# Mutating an antibody Fv against Immunity protein 53

The target is Immunity protein 53 from Bacteroidota, possibly a single domain of it: MEILDWIQNWFKDNCDGDWEQGEGIQITTLENPGWEIEIDISNTSIANITIDGILNEKSKKDWYGVKIENQRFTASGDAGKLKFLLELFREMIEKIEN

The starting Fv, with heavy (H:) and light (L:) chains each numbered sequentially: VH: QVQLVQSGAELKKPGASVKLSCKASGYTFKYSYVSWVKQATGQGLEWIGEIVPAWDRTYYNEKFKGRATLTADKSTSTAYMELRSLRSEDSAVYFCARADDNGRLLIWGTGTTVTVSS VL: DIQMTQSPSSLSASVGDRVTITCKASDHLDNGVAWYQQKPGQAPRLLISGTSRLETGVPSRFSGSGTGKDYTLTISSLQPEDFATYYCQQSEDDTTTFGGGTKVEIK

Predicted starting complex, target first:
């Protein structure tokens, strides 16, 4: 399944009348430049997981970071990483849920 | 207004340490590079290193690795540069600057003068 | 690290003169160069980025060119406010180096 279809379906499946009125999914650009995604994971199997920040950095133009804390998935990366960051979230969700 | 306000002048003896501050305002501090540049009196510009507060990403000029430490406090939007084991050659003006990932130094602070004398 | 050799180290010129400052890199630059102006007692000011892109508020008499290892800053008609020191900069491989500077003085 293409990642845009997957994240759209995941969002739809997580809507329960309350969760989507909070912070939901936030995708923003960074002025570095880059991307950041933040996802409220309070309704997920990974809600109680804490991941200290993990940084993978090959250069100023090839990097990404990920953390889970306070029931939020946060991932950031260089300007070419949007799809990759979403795939990273998908992998974490699917790894635990099956 | 984008501003970088630097701490005041420092007078130090050889062997001491100094910690300089650079307070940012008018833009998102967490996601921007803060670069540090040394200029000794009558000399050119020498890049020390830079930090992105998000994820604590740091880059150093090899000449300063081991003596310089770059840190940032996101809650106060303040970057710091600590220089240890000071020598007379460290007497200089130290600038902070907002930078991008291409190393362009877009907005500069006014500089902090450090004098190291016996 | 890539070294930047800037020339001349100083020059004297009159108002209205065309001034040319060069930088040679020790290796090819993919990101081009930036140019800075610094007046006495002041912080440097970014003039040009990406070799030729004039920053906002910089007079059009300033221009930059170059490719590979050889880069030039040109002031087409020198004005009294242009007496300053100029620096080139490269930022390849996550590091930054500056040229040694060119002091432009009134003749």

All structures and outcomes here come from model predictions, and none is an experimental measurement.

## 1. What does L:p.Asp94Asn do in CDR-L3?

Prediction: This mutation is computed to be unfavorable. In the starting design, our first template, L:Asp94 rests against target Ser59 and Lys60 and hydrogen bonds to the Lys60 backbone. Asparagine keeps the size but drops the charge, and the candidate cannot be placed reliably on the target. A negative charge may be useful beside this lysine.

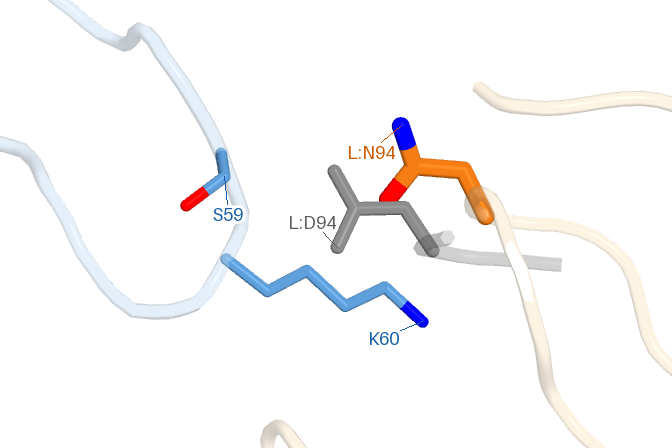
L:p.Asp94Asn near target Ser59 and Lys60, with the old side chain gray, the new one orange and target residues blue. Here and below, any dashes link polar atoms that lie close in one sampled model; only those that persist from model to model count as bonds in the text.

## 2. How does H:p.Trp55Asn fare in CDR-H2?

Prediction: The calculation strongly disfavors it. H:Trp55 lies across target Gly53, Leu55, Gly65, Val66, Lys67 and Ser76, mostly strand residues. Glycines leave room for a flat ring to approach the backbone, and a small amide probably cannot cover that surface. No dependable binding mode emerges.

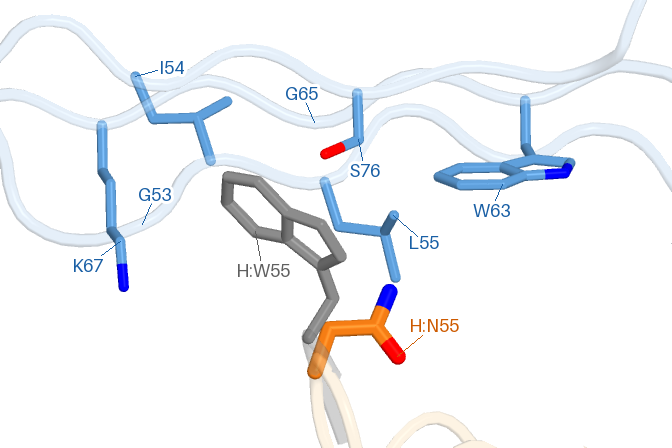
H:p.Trp55Asn overlaid on the earlier design's pose, with target Gly53, Leu55, Trp63, Gly65 and Ser76 among the residues drawn.

## 3. What follows from H:p.Arg57Tyr?

Prediction: Binding is predicted to weaken sharply. In CDR-H2, H:Arg57 packs against target Leu55, Glu57 and Trp63 and forms a salt bridge with Glu57. Tyrosine offers bulk but no positive charge, which may explain why the candidate's placement becomes uncertain.

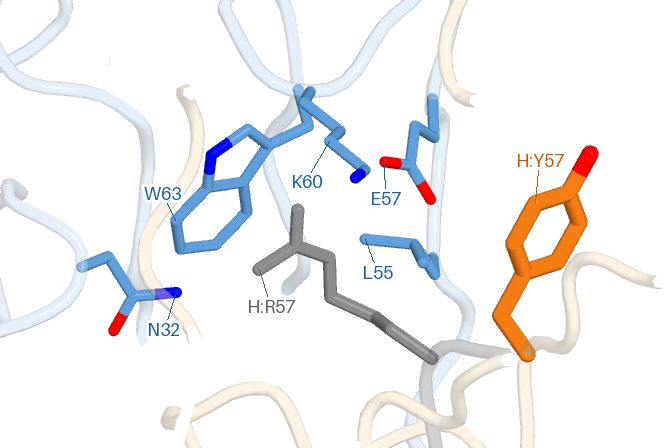
H:p.Arg57Tyr with target Asn32, Leu55, Glu57, Lys60 and Trp63.

## 4. What is the effect of H:p.Trp55Glu?

Prediction: It is predicted to be very damaging. Target Lys67 is a conceivable partner for glutamate, yet the model settles on no convincing complex. A flexible acid seems a poor replacement for a ring spread over the surface around target Gly65 and Val66.

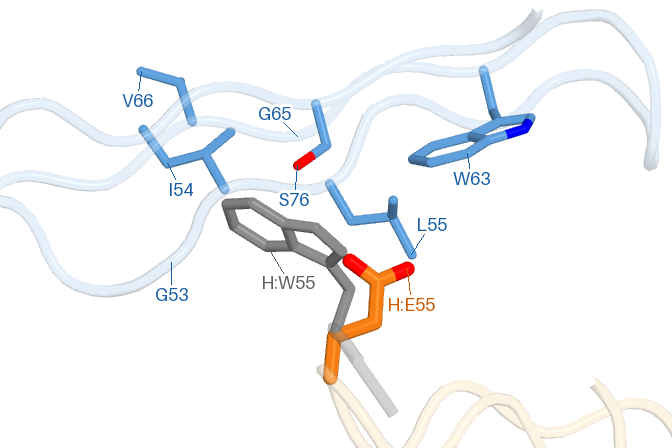
H:p.Trp55Glu superimposed on the earlier design's pose, near target Gly53, Leu55, Trp63, Gly65 and Val66.

## 5. How does CDR-H1 respond to H:p.Tyr31Ile?

Prediction: The mutation is computed to be highly unfavorable. H:Tyr31 touches target Leu30 and Glu36, hydrogen bonds to Glu36, and uses its backbone to bond with target Asn32. With isoleucine, no trustworthy arrangement is found. Its nonpolar side chain branches close to the backbone and might disturb the loop at this polar site.

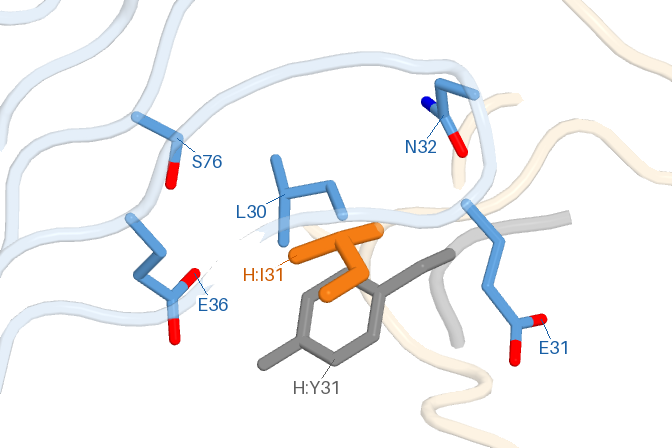
H:p.Tyr31Ile beside target Leu30, Glu31, Asn32, Glu36 and Ser76.

## 6. What happens with H:p.Val52Leu?

Prediction: This candidate is disfavored by the calculation. H:Val52 in CDR-H2 only grazes target Asn32, yet leucine leaves the binding mode unresolved. So faint a contact does not explain the result, though the longer side chain could crowd its own loop.

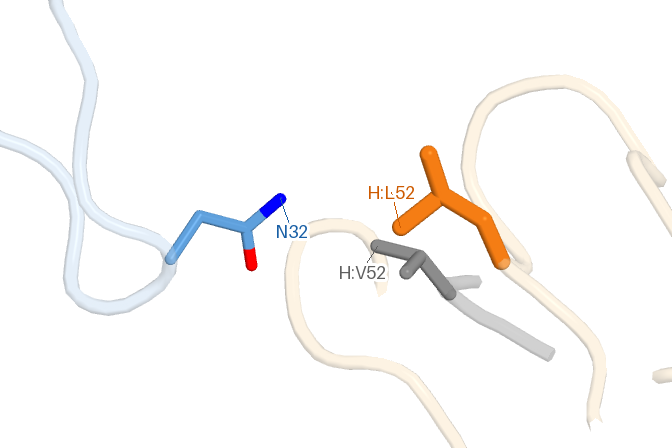
H:p.Val52Leu next to target Asn32.

## 7. What does L:p.Thr95Ser do?

Prediction: It is predicted to be tolerated, with essentially no change. Neither residue at this CDR-L3 position keeps a lasting contact with the target, so removing a methyl group probably has little to disturb. The template stays the same.

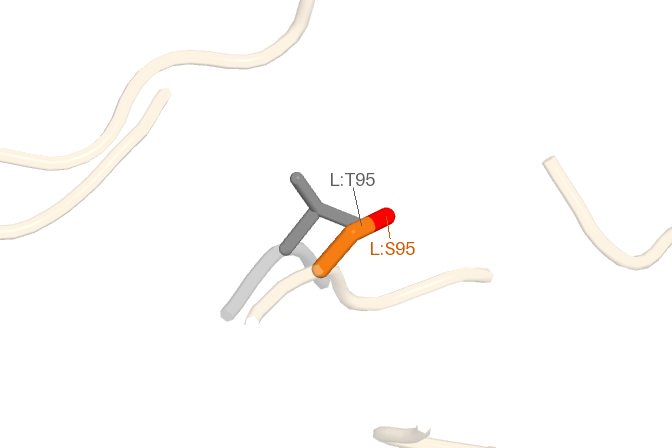
L:p.Thr95Ser, with no target residue close enough to be drawn.

## 8. How does L:p.Asp94Ser compare with the template?

Prediction: The mutation is predicted to weaken binding. Serine is shorter than the aspartate that meets target Ser59 and Lys60, and the candidate's position on the target is unclear. As with asparagine, a neutral polar group appears unable to stand in for the carboxylate.

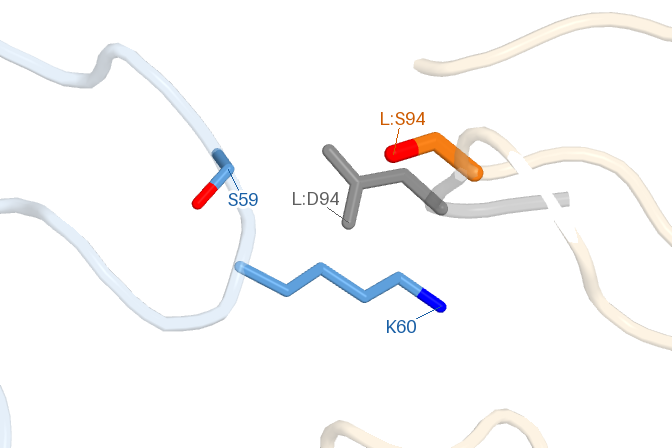
L:p.Asp94Ser near target Ser59 and Lys60.

## 9. What comes of H:p.Tyr31Asn?

Prediction: The calculation favors this candidate, which becomes the template. H:Asn31 gives up tyrosine's contacts with target Leu30 and Glu36 but keeps a backbone hydrogen bond, here to the backbone of target Asn32. The lost contacts do not explain a gain. Given the isoleucine result, loop geometry may matter more here than the surface covered.

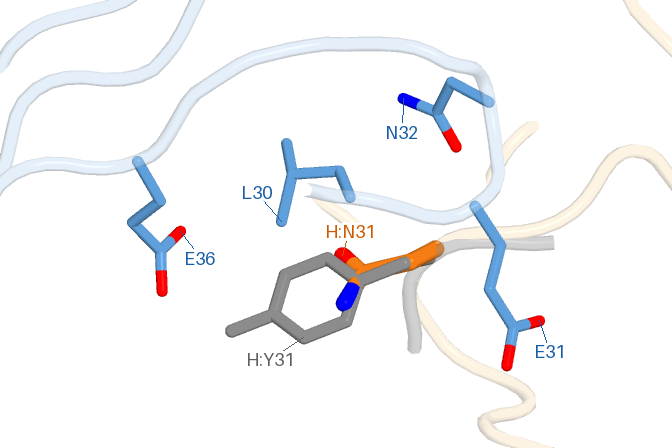
H:p.Tyr31Asn with target Leu30, Glu31, Asn32 and Glu36.

## 10. What does H:p.Tyr59Phe change in CDR-H2?

Prediction: It is predicted to be advantageous and is carried forward. The ring still packs against target Glu57 and Lys60, while the hydrogen bond to Glu57 disappears with the hydroxyl. That bond may not have repaid the cost of taking the hydroxyl out of water, especially as H:Arg57 already pairs with the same glutamate.

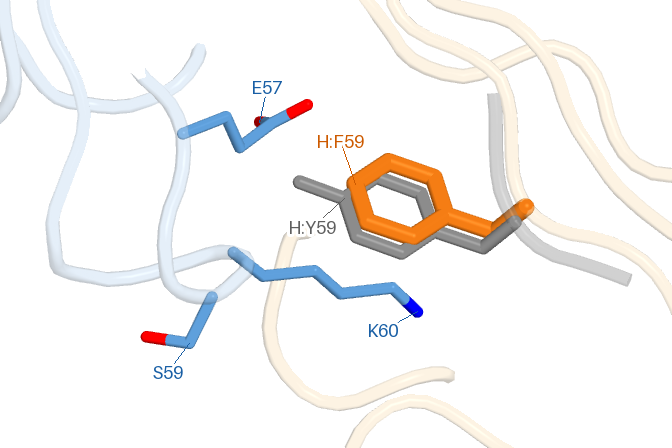
H:p.Tyr59Phe beside target Glu57, Ser59 and Lys60.

## 11. How does H:p.Trp55Met fare?

Prediction: A large loss of binding is predicted. In the current template, H:Trp55 covers target Gly53, Trp63, Gly65, Val66, Lys67, Thr74 and Ser76, and hydrogen bonds to Ser76. Methionine is hydrophobic but lacks the flat face and the ring NH, possibly the reason no reliable complex forms in the model.

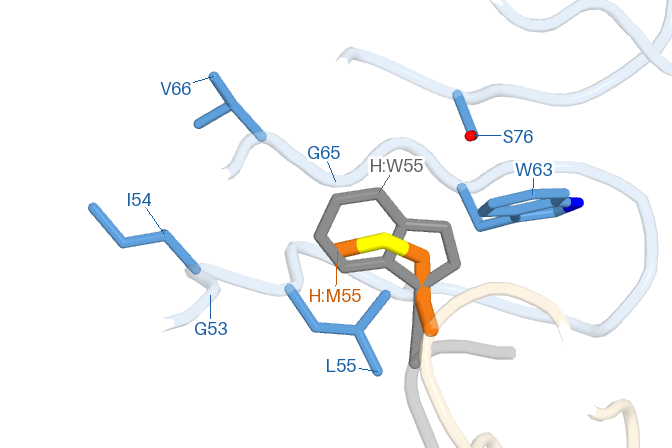
H:p.Trp55Met among target residues including Gly53, Trp63, Gly65, Val66 and Ser76.

## 12. What about H:p.Trp55Leu?

Prediction: It is strongly disfavored by the calculation. Leucine cannot match the ring's breadth or its bond to target Ser76, and the binding mode is again undetermined. Polar, acidic and aliphatic replacements all fare badly, suggesting that this patch needs tryptophan's size and shape.

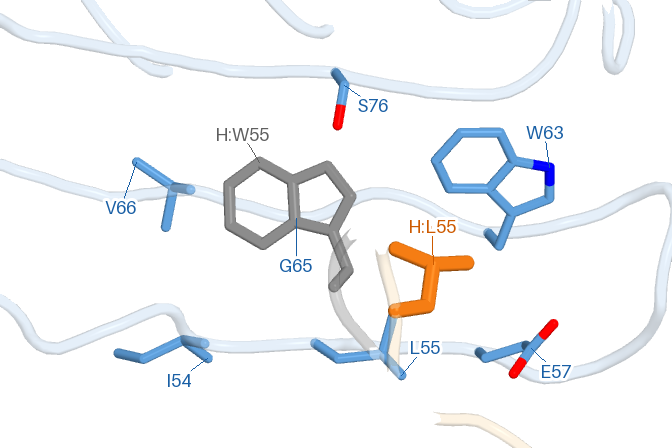
H:p.Trp55Leu among target residues including Leu55, Trp63, Gly65, Val66 and Ser76.

## 13. What is the effect of L:p.Asp94Ala?

Prediction: This mutation is computed to be unfavorable. Alanine still touches target Lys60 but loses the contact with Ser59 and the hydrogen bond to the Lys60 backbone. Packing against the lysine does not seem to be enough.

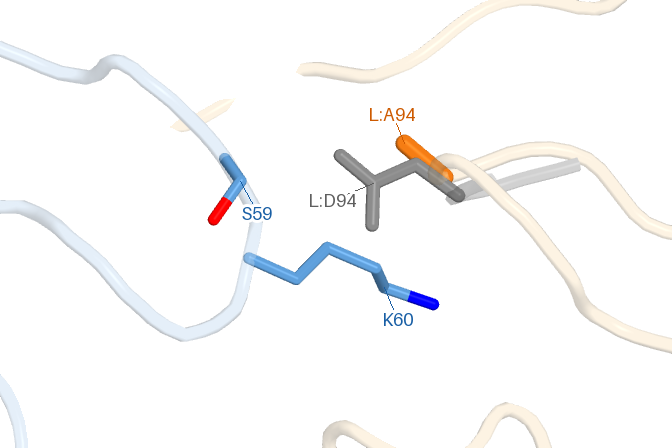
L:p.Asp94Ala near target Ser59 and Lys60.

## 14. What do H:p.Tyr33Phe + H:p.Asp101Ile do together?

Prediction: The pair is predicted to strengthen binding, and both mutations enter the template. In CDR-H1, H:Phe33 packs on target Lys60 as tyrosine did. In CDR-H3, H:Ile101 keeps aspartate's contacts with target Pro33 and Lys61 and also reaches Lys60.

Proline rings and lysine stems offer nonpolar surface, so more hydrophobic partners plausibly suit these target loops. Because the mutations arrive together, neither can take the credit alone.

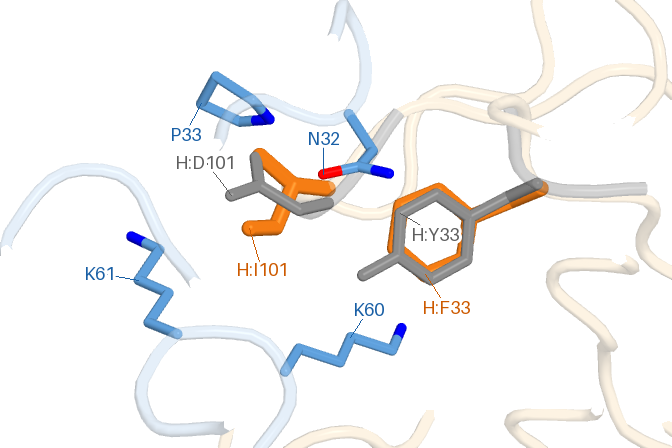
H:p.Tyr33Phe + H:p.Asp101Ile with target Asn32, Pro33, Lys60 and Lys61.

## 15. What follows from H:p.Thr28Met?

Prediction: The change is computed to be about neutral and is not kept. Threonine and methionine at this CDR-H1 position both just brush target Glu31. The longer side chain apparently finds nothing more to grip.

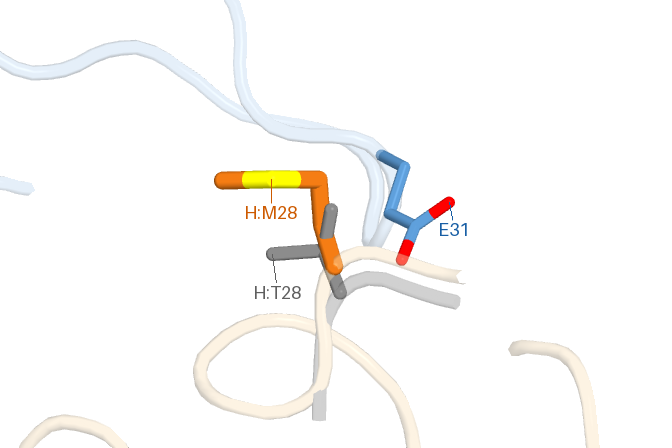
H:p.Thr28Met near target Glu31.

## 16. How does H:p.Arg57Ser compare?

Prediction: It is predicted to be severely damaging. Besides its salt bridge to target Glu57 and its packing on Leu55 and Trp63, H:Arg57 now hydrogen bonds to the target Lys60 backbone. Serine yields no well-defined complex. With bulky tyrosine also disfavored, the site probably needs both reach and positive charge.

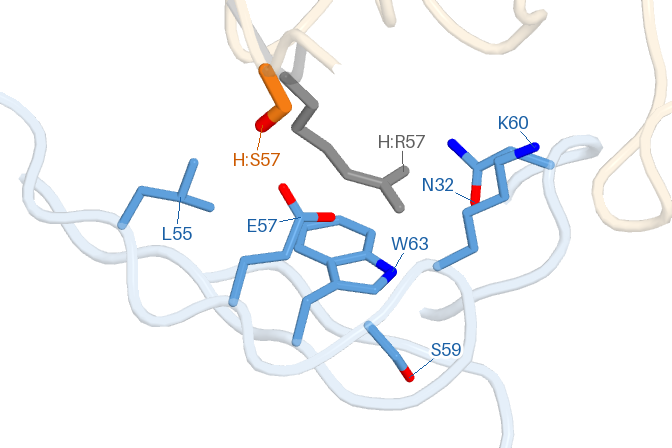
H:p.Arg57Ser laid onto the earlier design's pose, with target Leu55, Glu57, Lys60 and Trp63 among the residues shown.

## 17. What happens with L:p.Asp94Tyr?

Prediction: The calculation disfavors it. Tyrosine preserves packing on target Ser59 and Lys60 but not the hydrogen bond to the Lys60 backbone. Every replacement tried here is uncharged and falls short, pointing to the carboxylate as the likely useful feature.

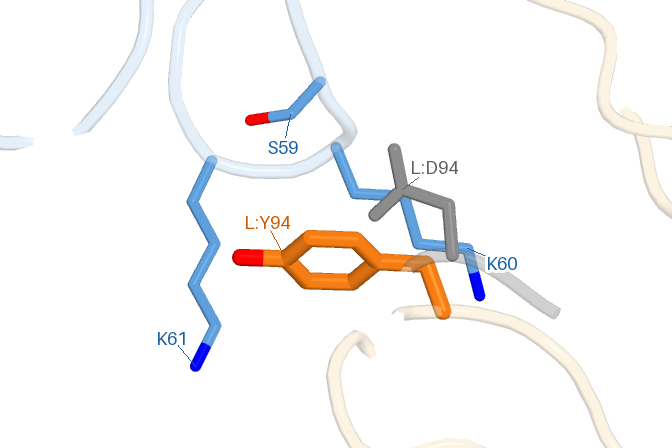
L:p.Asp94Tyr beside target Ser59, Lys60 and Lys61.

## 18. What do H:p.Asn31Tyr + H:p.Ile101Asp do together?

Prediction: Restoring these starting residues is computed to be unfavorable. H:Tyr31 packs on target Leu30 and Glu36 and hydrogen bonds to Glu36 and Ser76, but lacks the backbone bond to Asn32. H:Asp101 touches target Lys60 and Lys61 but not Pro33. Elsewhere, H:Thr28 gains a hydrogen bond to target Glu31, while H:Trp55 loses its bond to Ser76.

Tyrosine may compete with tryptophan for that serine, although the effects of the two mutations cannot be separated. New hydrogen bonds do not guarantee a better prediction.

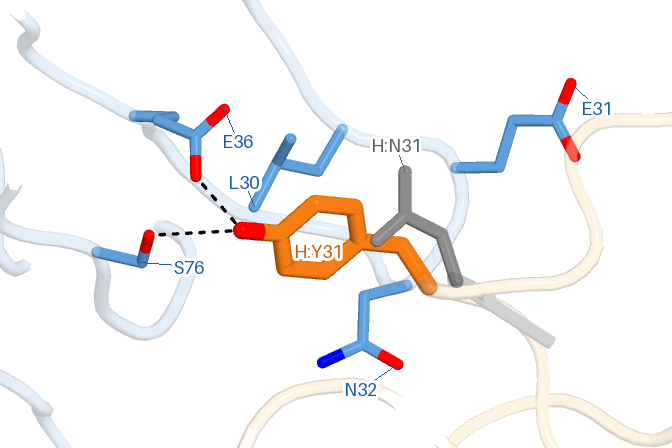
H:p.Asn31Tyr with target Leu30, Glu31, Asn32, Glu36 and Ser76.

## The final design

Candidate 14 is the best overall, carrying H:p.Tyr31Asn + H:p.Tyr33Phe + H:p.Tyr59Phe + H:p.Asp101Ile. The calculation strongly favors it over the start, with moderate confidence in the modelled interface.

Its sequence: VH: QVQLVQSGAELKKPGASVKLSCKASGYTFKNSFVSWVKQATGQGLEWIGEIVPAWDRTFYNEKFKGRATLTADKSTSTAYMELRSLRSEDSAVYFCARADINGRLLIWGTGTTVTVSS VL: DIQMTQSPSSLSASVGDRVTITCKASDHLDNGVAWYQQKPGQAPRLLISGTSRLETGVPSRFSGSGTGKDYTLTISSLQPEDFATYYCQQSEDDTTTFGGGTKVEIK

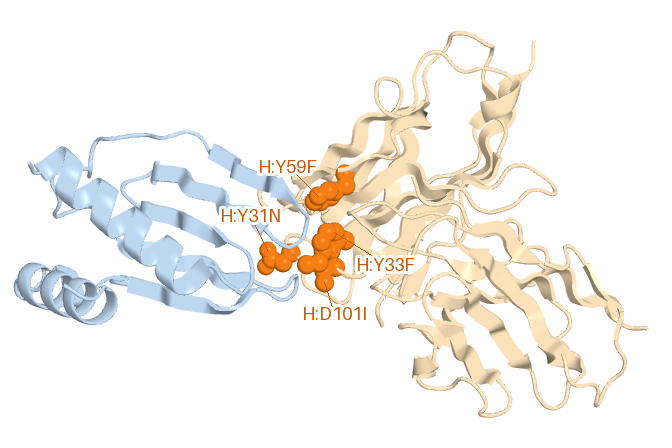
The whole final complex, with the target pale blue, the binder pale orange and side chains that differ from the start as orange spheres.

## What does this target want from a binder?

The predictions favor two CDR-H2 anchors: the broad ring of H:Trp55 over the target strands around Gly65 and Ser76, and the long, positive H:Arg57 paired with target Glu57.

Around target Lys60, they favor acids combined with nonpolar packing. H:Glu50 forms a salt bridge, L:Asp94 bonds to the backbone, and H:Phe33, H:Phe59 and H:Ile101 pack alongside, with the isoleucine also touching target Pro33 and Lys61. H:Phe33 and H:Ile101 are supported only as a pair.

At the target's Glu31–Asn32 loop, the preferred design has polar partners. H:Asn31 bonds to Asn32 through its backbone, while H:Ser32 and H:Arg98 engage Glu31, though these last two, like H:Glu50, are never varied.

The predictions argue against shrinking H:Trp55, removing the charge from H:Arg57 or L:Asp94, putting isoleucine at H:31, or enlarging H:Val52 to leucine. The mutations tried at peripheral H:Thr28 and L:Thr95 make little computed difference.